# Mutational analysis of a minibinder against a DUF4259 domain-containing protein

The target was a DUF4259 domain-containing protein.

Target sequence: MGTWGMGHFDSDTAADFTGSLDDAPPGKREALIEEALTSAARTGAEEYLDAYDGVVAVAAAALLAAQMPGGAPVDSVYGPDDPLPPLDPKLRELAVRALDRVVADESELLELWADVNQDEQWSAGVRSLRASLAGPGGQEAG

Starting binder sequence: DERERIRRFIERYRPRRPFFERRRERIERFFEELREGRLPRPVSEEEILAAIVTYRMIERARERYREYLRQQ

The two are predicted to dock like this:
Amino acid sequence: MGTWGMGHFDSDTAADFTGSLDDAPPGKREALIEEALTSAARTGAEEYLDAYDGVVAVAAAALLAAQMPGGAPVDSVYGPDDPLPPLDPKLRELAVRALDRVVADESELLELWADVNQDEQWSAGVRSLRASLAGPGGQEAG
Amino acid sequence: DERERIRRFIERYRPRRPFFERRRERIERFFEELREGRLPRPVSEEEILAAIVTYRMIERARERYREYLRQQ
């Protein structure tokens, strides 16, 4: 039985996404990550974000965050087996938008966690991930 | 835009249906074993809740796919 939890890679769907990264040519892996983030980030507020897109967006954002200085490593056996190349830091802003969309209204993944009364705890984890990607306000010392 | 999102979902989902079906069956066995006290090790409440969330996600994806087929 696989590992399940609220972690960004604690579902078989997230593991399937990271397995697809391992199967892809190394030069295509960043595009898959960008696509996963874009699917969530471009889902308008009046549209409905399905849970599959939500899970892979969170997983993609976590991979990006793990590459930041001091970033938490992927803490799951279901993360990708092969090291990812350095991802373009410009994807961090896209990831922030994607995570904001995942925890907003009309998000199936949020609804599924709310159905088991765990939406606040799960959302807090996603927002912590978002914070690690967003960097401090005014990143230049002011 | 909604039609495009549905099309993209279907393109990703269709080739992976056998994988999701096997996963659904594995989760069903997990719940059966949990109810009967036959799991090989203790499982946390978090693991149980995550399995429920995953199972429901798969079921909703199956229904979305069936609805798409009815509209073809």
């Amino acid at each position: 039985m696989g590992t399940w939890g609220m972690g960004h890679f604690d579902s078989d769907t997230a593991a399937d996404f990271t397995g697809s990264l391992d199967d892809a040519p190394p030069g295509k892996r960043e595009a898959l990550i960008e696509e996963a983030l874009t699917s969530a980030a471009r889902t308008g507020a009046e549209e409905y974000l399905d849970a599959y897109d939500g899970v892979v967006a969170v997983a993609a954002a976590a991979l990006l965050a793990a590459q930041m200085p001091g970033g938490a490593p992927v803490d799951s056996v279901y993360g990708p087996d092969d090291p990812l190349p350095p991802l373009d830091p410009k994807l961090r802003e896209l990831a922030v938008r994607a995570l904001d969309r995942v925890v907003a209204d009309e998000s199936e993944l949020l609804e599924l966690w709310a159905d088991v009364n765990q939406d606040e705890q799960w959302s807090a984890g996603v927002r912590s991930l978002r914070a690690s990607l967003a960097g401090p306000g005014g990143q230049e010392a002011g | 835009d909604e039609r495009e999102r549905i099309r993209r979902f279907i393109e990703r989902y269709r080739p992976r249906r056998p994988f999701f079906e096997r996963r659904r069956e594995r989760i069903e066995r997990f719940f059966e074993e949990l109810r009967e006290g036959r799991l090989p090790r203790p499982v946390s409440e978090e693991e149980i809740l995550a399995a429920i969330v995953t199972y429901r996600m798969i079921e909703r994806a199956r229904e979305r796919y069936r609805e798409y087929l009815r509209q073809q």

All complex structures were predicted, and every effect on binding was computed from them rather than measured.

(1) The first mutant combined Ile27Arg and Arg56His. In the starting binder, Ile27 on helix 1 lay against target Trp4, while Arg56 on helix 2 touched target Leu112 and formed a salt bridge with target Asp115. Computed binding fell sharply, and the starting design remained the current lead. No reliable binding mode was obtained. Placing a charge against the tryptophan ring was a plausible cause, although the two mutations were not separated.

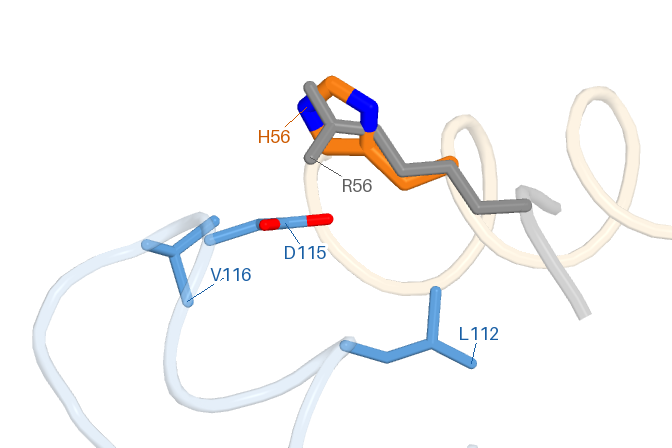
Arg56His near target Leu112, Asp115 and Val116, with the old side chain in gray, the new one in orange and target residues in blue. Here and below, any dashes link polar atoms that lie close in one sampled model; the discussion ignores those that don't recur across predictions.

(2) Phe30Trp enlarged a helix 1 aromatic residue that also rested on target Trp4. The mutation was predicted to be very harmful and was dropped. The binder could not be placed with confidence, so the cause was uncertain, but the space beside target Trp4 may have been too tight for a larger ring.

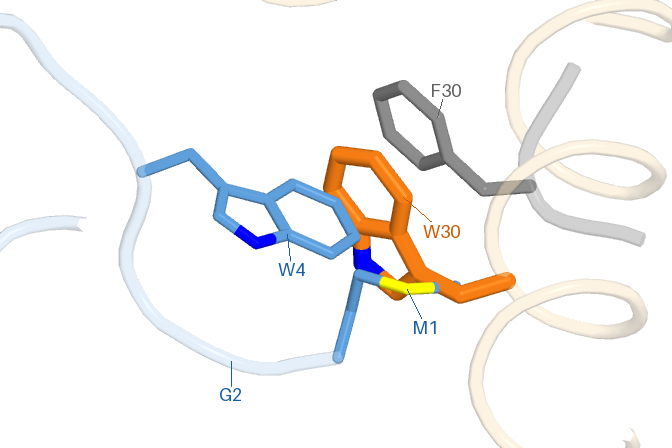
Phe30Trp laid onto the earlier design's pose, with target Met1, Gly2 and Trp4.

(3) Arg64Asp reversed the charge of a helix 2 residue that contacted target Asp50 and paired with target Glu108. The result was a predicted loss, and Arg64 was retained. The modelled arrangement of the chains was unreliable. An aspartate facing these two acidic residues would probably have replaced attraction with repulsion.

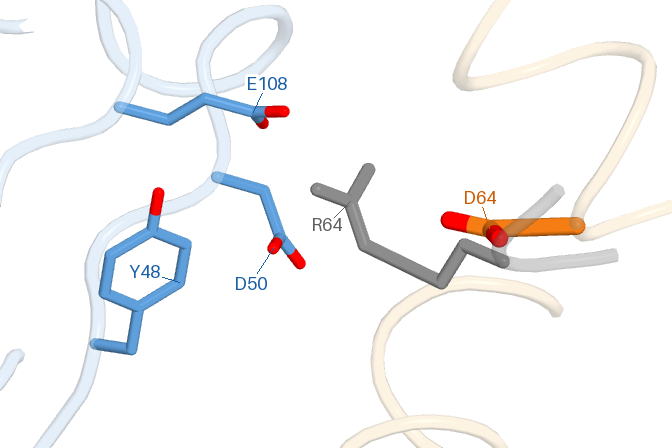
Arg64Asp with target Tyr48, Asp50 and Glu108.

(4) Ala50Trp introduced a large side chain on helix 2, where the alanine methyl group had sat against target Trp4 and Gly5. It was predicted to weaken binding greatly and was not kept. No dependable complex emerged. The helix probably approached the target's backbone too closely here to accommodate an indole ring.

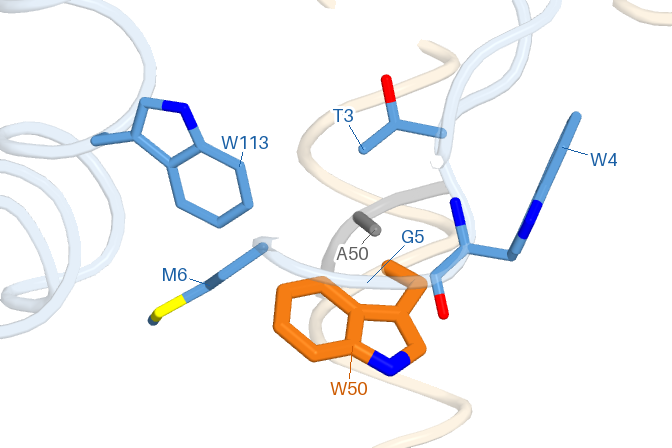
Ala50Trp with target Thr3, Trp4, Gly5, Met6 and Trp113.

(5) Arg12Gln and Arg16Ser removed two positive charges from helix 1. Arg12 had touched target Tyr52 and paired with target Asp53, and Arg16 had paired with target Asp16. Computed binding was essentially unchanged, and the current lead stood. Gln12 only grazed target Asp53, Ser16 had no stable partner, and binder Arg56 no longer rested on target Leu112. New contacts may have compensated: binder Tyr13, Arg23 and Thr54 engaged target Tyr52, Asp16 and Trp4, respectively.

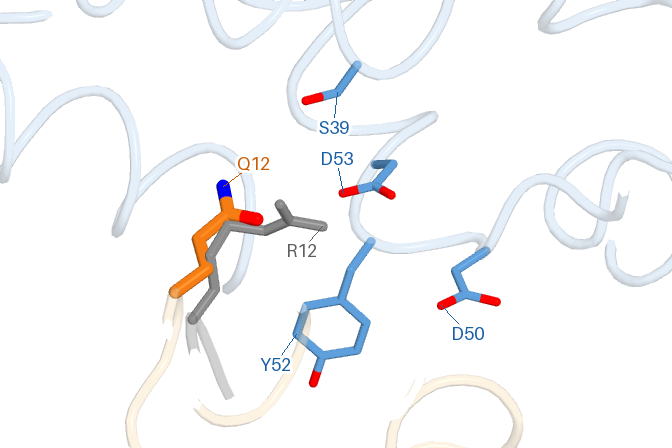
Arg12Gln with target Ser39, Asp50, Tyr52 and Asp53.

(6) Arg56Asn put a short, neutral amide in place of the arginine that lay on target Leu112 and bridged to target Asp115. The modelled interaction became stronger, and this mutant became the current lead. Asn56 made only marginal contact with target Leu112 and lacked the salt bridge, so the contacts did not explain the gain. Since the arginine was dispensable, Ile27Arg became the likelier source of the loss in mutant 1, though histidine at position 56 was never tested alone.

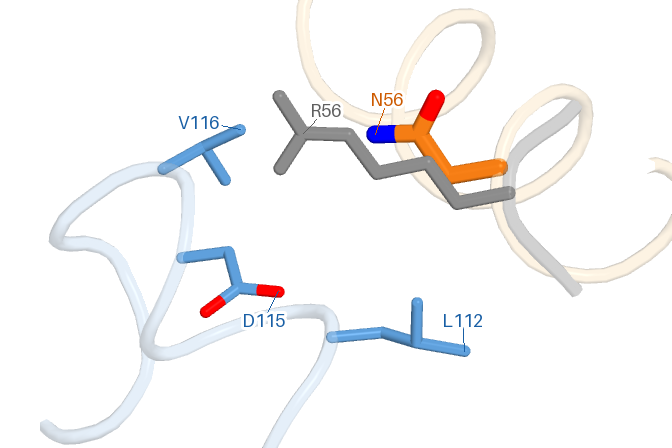
Arg56Asn with target Leu112, Asp115 and Val116.

(7) Phe30Tyr and Met57Trp were introduced together. In the current lead, Phe30 contacted target Met1 and Trp4, and Met57 lay against target Ala51 and Leu112. A large predicted loss followed, and both were discarded. The model gave no trustworthy placement of the binder. Each mutation added bulk at an existing nonpolar contact, so crowding at either site could have been responsible; at position 30, this would agree with Phe30Trp.

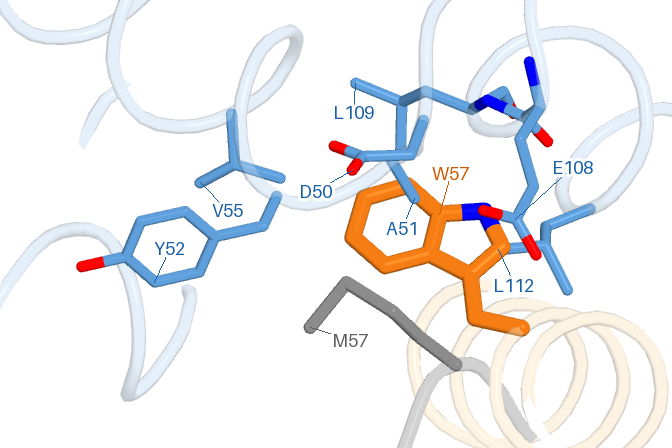
Met57Trp laid onto the earlier design's pose, with target residues including Ala51, Tyr52, Val55, Leu109 and Leu112.

(8) Arg23Thr shortened a helix 1 residue that leaned on target Asp12 and hydrogen-bonded to target Thr13. Computed binding rose markedly, and the mutation was carried forward with Arg56Asn. Thr23 kept only the contact with target Asp12. Elsewhere, binder Arg26, Glu47 and Met57 gained contacts with target Trp4, Thr3 and Thr13, respectively, while binder Val53 lost one with target Val116. The smaller side chain may have let both helices settle more closely against the target's N-terminal region.

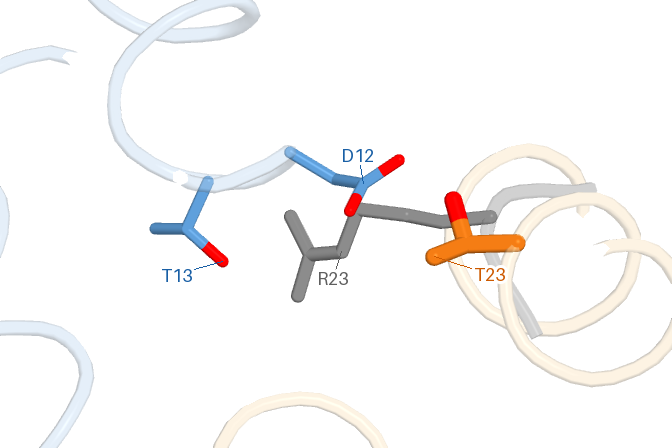
Arg23Thr with target Asp12 and Thr13.

(9) Phe19Lys was paired with Thr54Glu. Phe19 on helix 1 had lain against target Asp12 and Asp16, whereas Thr54 on helix 2 had scarcely reached target Trp4, Ser11 and Asp12. The pair was predicted to be helpful, and both entered the current lead. Lys19 stayed against target Asp16. Glu54 hydrogen-bonded to target Trp4 and Thr13 and to the backbone of target Asp12 and Thr13. Binder Thr23 also gained a hydrogen bond to target Asp12, and binder Glu47 one to the backbone of target Gly2. The bonds made by Glu54 may have outweighed repulsion from target Asp12, and lysine may have suited the acidic surface better than phenylalanine, but neither mutation was tested alone.

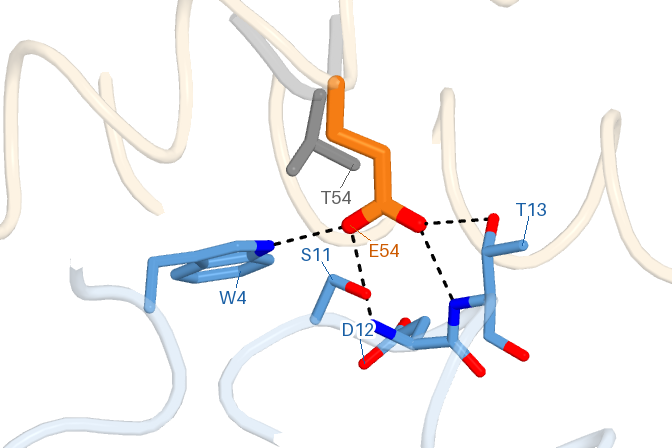
Thr54Glu with target Trp4, Ser11, Asp12 and Thr13.

(10) Ala50Gly removed the methyl group that now touched target Trp4, Gly5 and Trp113. It was predicted to be harmless but offered no gain and was not adopted. Gly50 only brushed those residues, binder Glu47 lost its contacts with target Gly2, and binder Glu46 came near the like-charged target Asp10. Taken with Ala50Trp, this suggested that small size mattered more than the methyl contact itself.

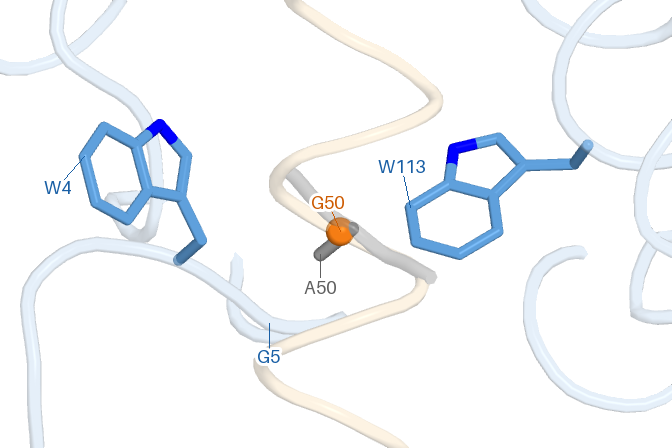
Ala50Gly with target Trp4, Gly5 and Trp113.

(11) Arg12Lys and Arg16Leu were combined on helix 1. In the current lead, both arginines paired with target Asp53, and Arg16 also bridged to target Asp50 and lay on target Tyr52. The modelled interaction was about as strong as before, and neither mutation was kept. Lys12 formed salt bridges with both aspartates, and both new residues touched target Tyr52. The lysine thus appeared to take over the charge pairing that Leu16 could not supply.

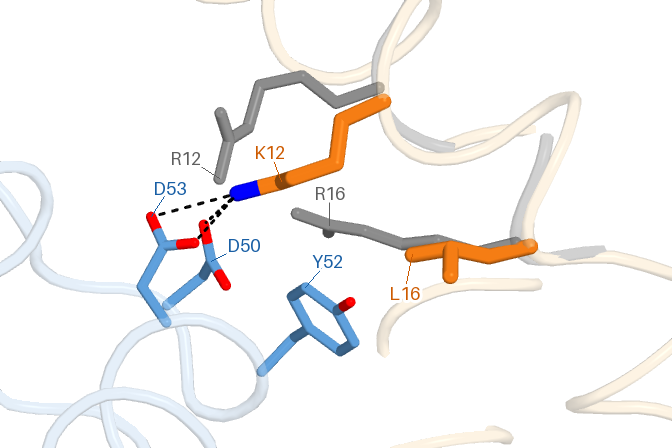
Arg12Lys and Arg16Leu with target Asp50, Tyr52 and Asp53.

(12) Arg12Lys was next made alone, preserving the positive charge that paired with target Asp53. Computed binding held level, and the current lead was retained. Lys12 bridged to both target Asp50 and Asp53, while binder Glu47 lost its hold on target Gly2. As in mutant 5, the exact pattern of salt bridges in this region seemed to matter little.

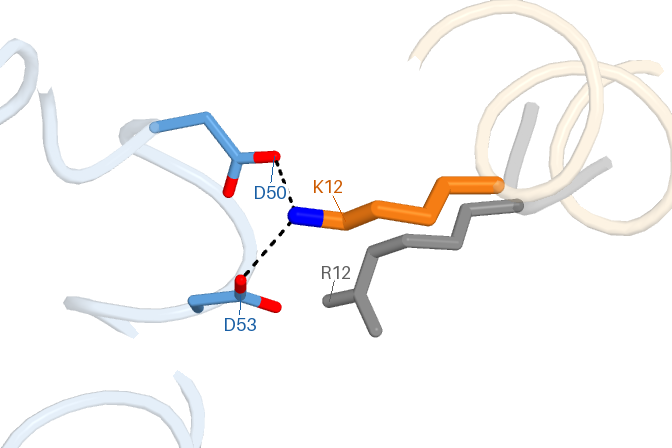
Arg12Lys with target Asp50 and Asp53.

(13) Met57Ile placed a β-branched side chain where methionine had contacted target Ala51, Tyr52 and Leu112. The mutation was predicted to weaken binding and was set aside. Of those partners, Ile57 reached only target Ala51, and several contacts shifted elsewhere, with binder Lys19 leaving target Asp16. The longer, flexible methionine probably spanned this hydrophobic patch in a way that isoleucine could not.

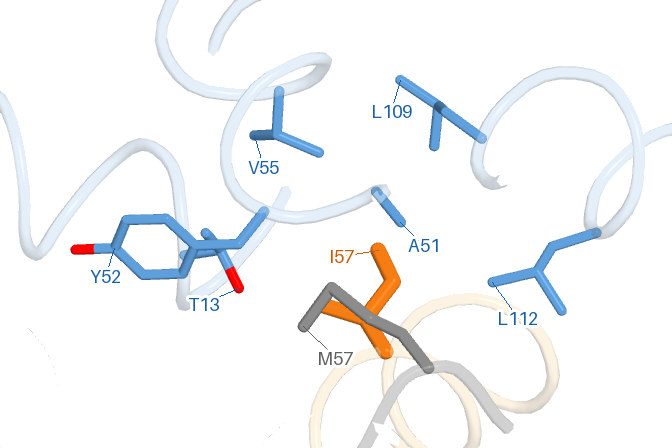
Met57Ile with target Thr13, Ala51, Tyr52, Val55, Leu109 and Leu112.

(14) Arg8Ala truncated a helix 1 residue with no persistent target contact. The predicted effect was neutral, and Arg8 stayed. Ala8 likewise had no steady partner, consistent with a position outside the interface. The contacts between binder Glu47 and target Gly2 again disappeared without evident cost, suggesting that they contributed little.

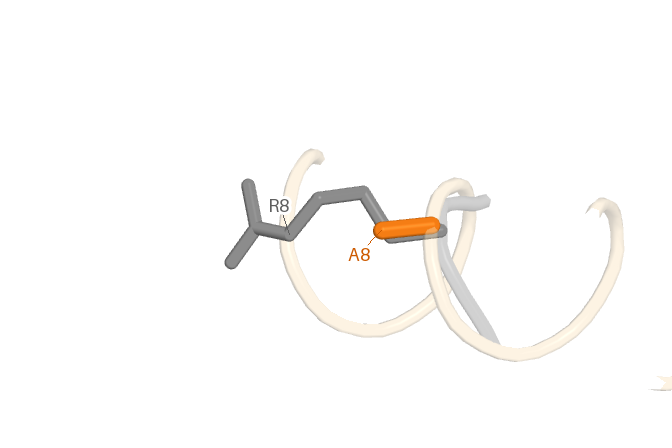
Arg8Ala, with no target residue close enough to be drawn.

(15) Arg26Leu replaced a helix 1 arginine that lay against target Trp4 and formed a salt bridge with target Asp12. Computed binding went down steeply, and the mutant was rejected. Leu26 made no lasting target contact, and binder Phe20 and Met57 both lost touch with target Tyr52, although binder Val53 regained target Val116. Arginine probably supplied both the reach to cover the tryptophan and the charge to pair with the aspartate, and leucine offered neither.

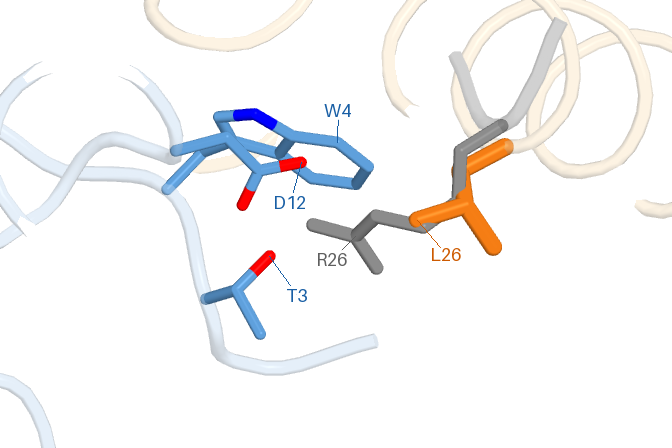
Arg26Leu with target Thr3, Trp4 and Asp12.

(16) Leu49Met exchanged one hydrophobic residue for another where helix 2 met target Val116 and Gln118. There was no appreciable predicted gain or loss, so leucine was retained. Met49 touched the same target residues, suggesting that this site was less selective about shape than the one occupied by binder Met57.

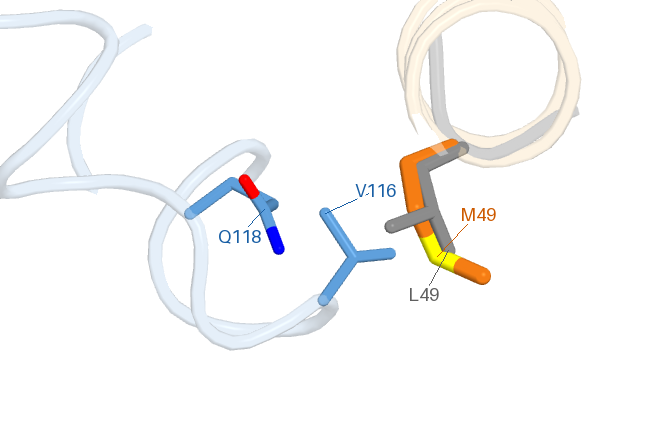
Leu49Met with target Val116 and Gln118.

(17) Ile52His placed a polar ring at a helix 2 position that rested on target Val116. It was predicted to be harmless, and the current lead did not change. His52 made only glancing contact with that valine, which implied that close packing here added little.

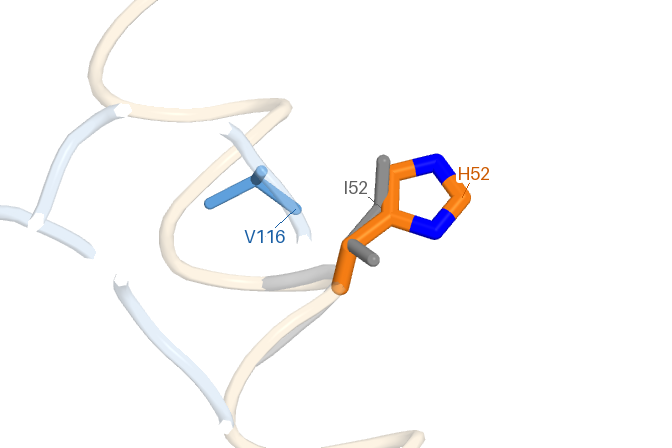
Ile52His with target Val116.

(18) Arg41Tyr was combined with Ala50Gly. Arg41, in the loop between the binder helices, had touched target Met1, and Ala50 had contacted target Trp4, Gly5 and Trp113. Computed binding stayed about the same, and neither mutation was adopted. Tyr41 merely skimmed target Gly2, and Gly50 loosened its contacts as in mutant 10. Since Ala50Gly alone had also been neutral, the loop contact was probably dispensable.

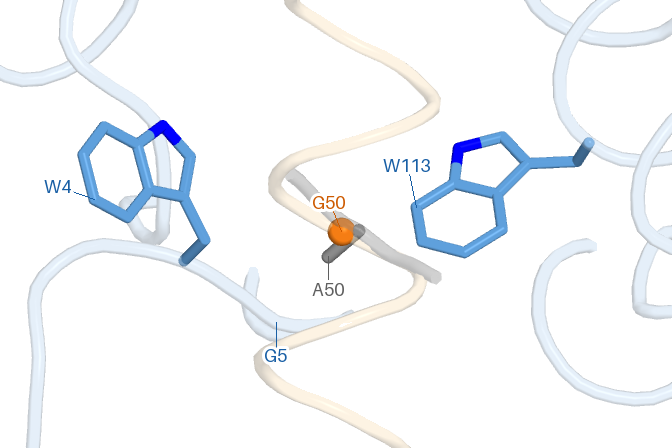
Ala50Gly in the double mutant, with target Trp4, Gly5 and Trp113.

The best design overall was mutant 9, which carried Phe19Lys, Arg23Thr, Thr54Glu and Arg56Asn. It showed a large predicted gain over the starting binder, and its interface was modelled with confidence.

Final binder sequence: DERERIRRFIERYRPRRPKFERTRERIERFFEELREGRLPRPVSEEEILAAIVEYNMIERARERYREYLRQQ

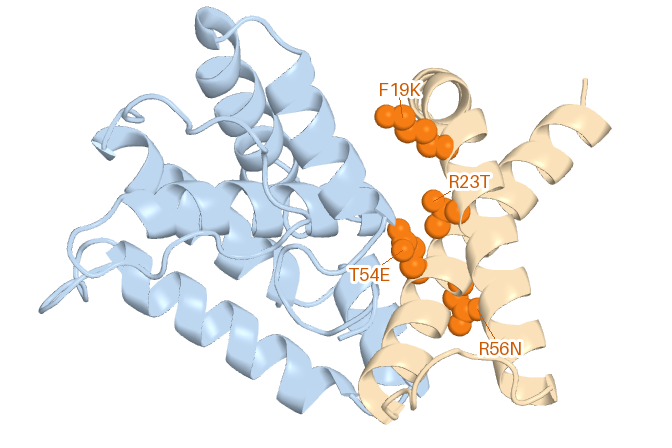
The final complex, with the target in pale blue, the binder in pale orange and side chains that differ from the start as orange spheres.

Overall, the predictions favored a binder that enclosed target Trp4 without crowding it, using Arg26, Ile27, Phe30 and a small residue at position 50. Near target Asp12 and Thr13, they favored the long, positive Arg26 and a compact threonine at binder position 23, along with the jointly introduced Lys19 and hydrogen-bonding Glu54. The hydrophobic patch of target Ala51, Tyr52 and Leu112 was best served by the flexible binder Met57. Binder Val53 lay against target Leu112 and Trp113, and binder Arg60 paired with target Glu108, Glu111 and Asp115, but neither was varied.

Binder positions 8, 12, 16, 41, 49 and 52 tolerated the substitutions tried. Despite the acidic target surface, short neutral residues were preferred to arginine at binder positions 23 and 56. The predictions disfavored tryptophan at binder position 30 or 50, leucine at 26, isoleucine at 57 and aspartate at 64, and probably also a charged residue at 27 against target Trp4.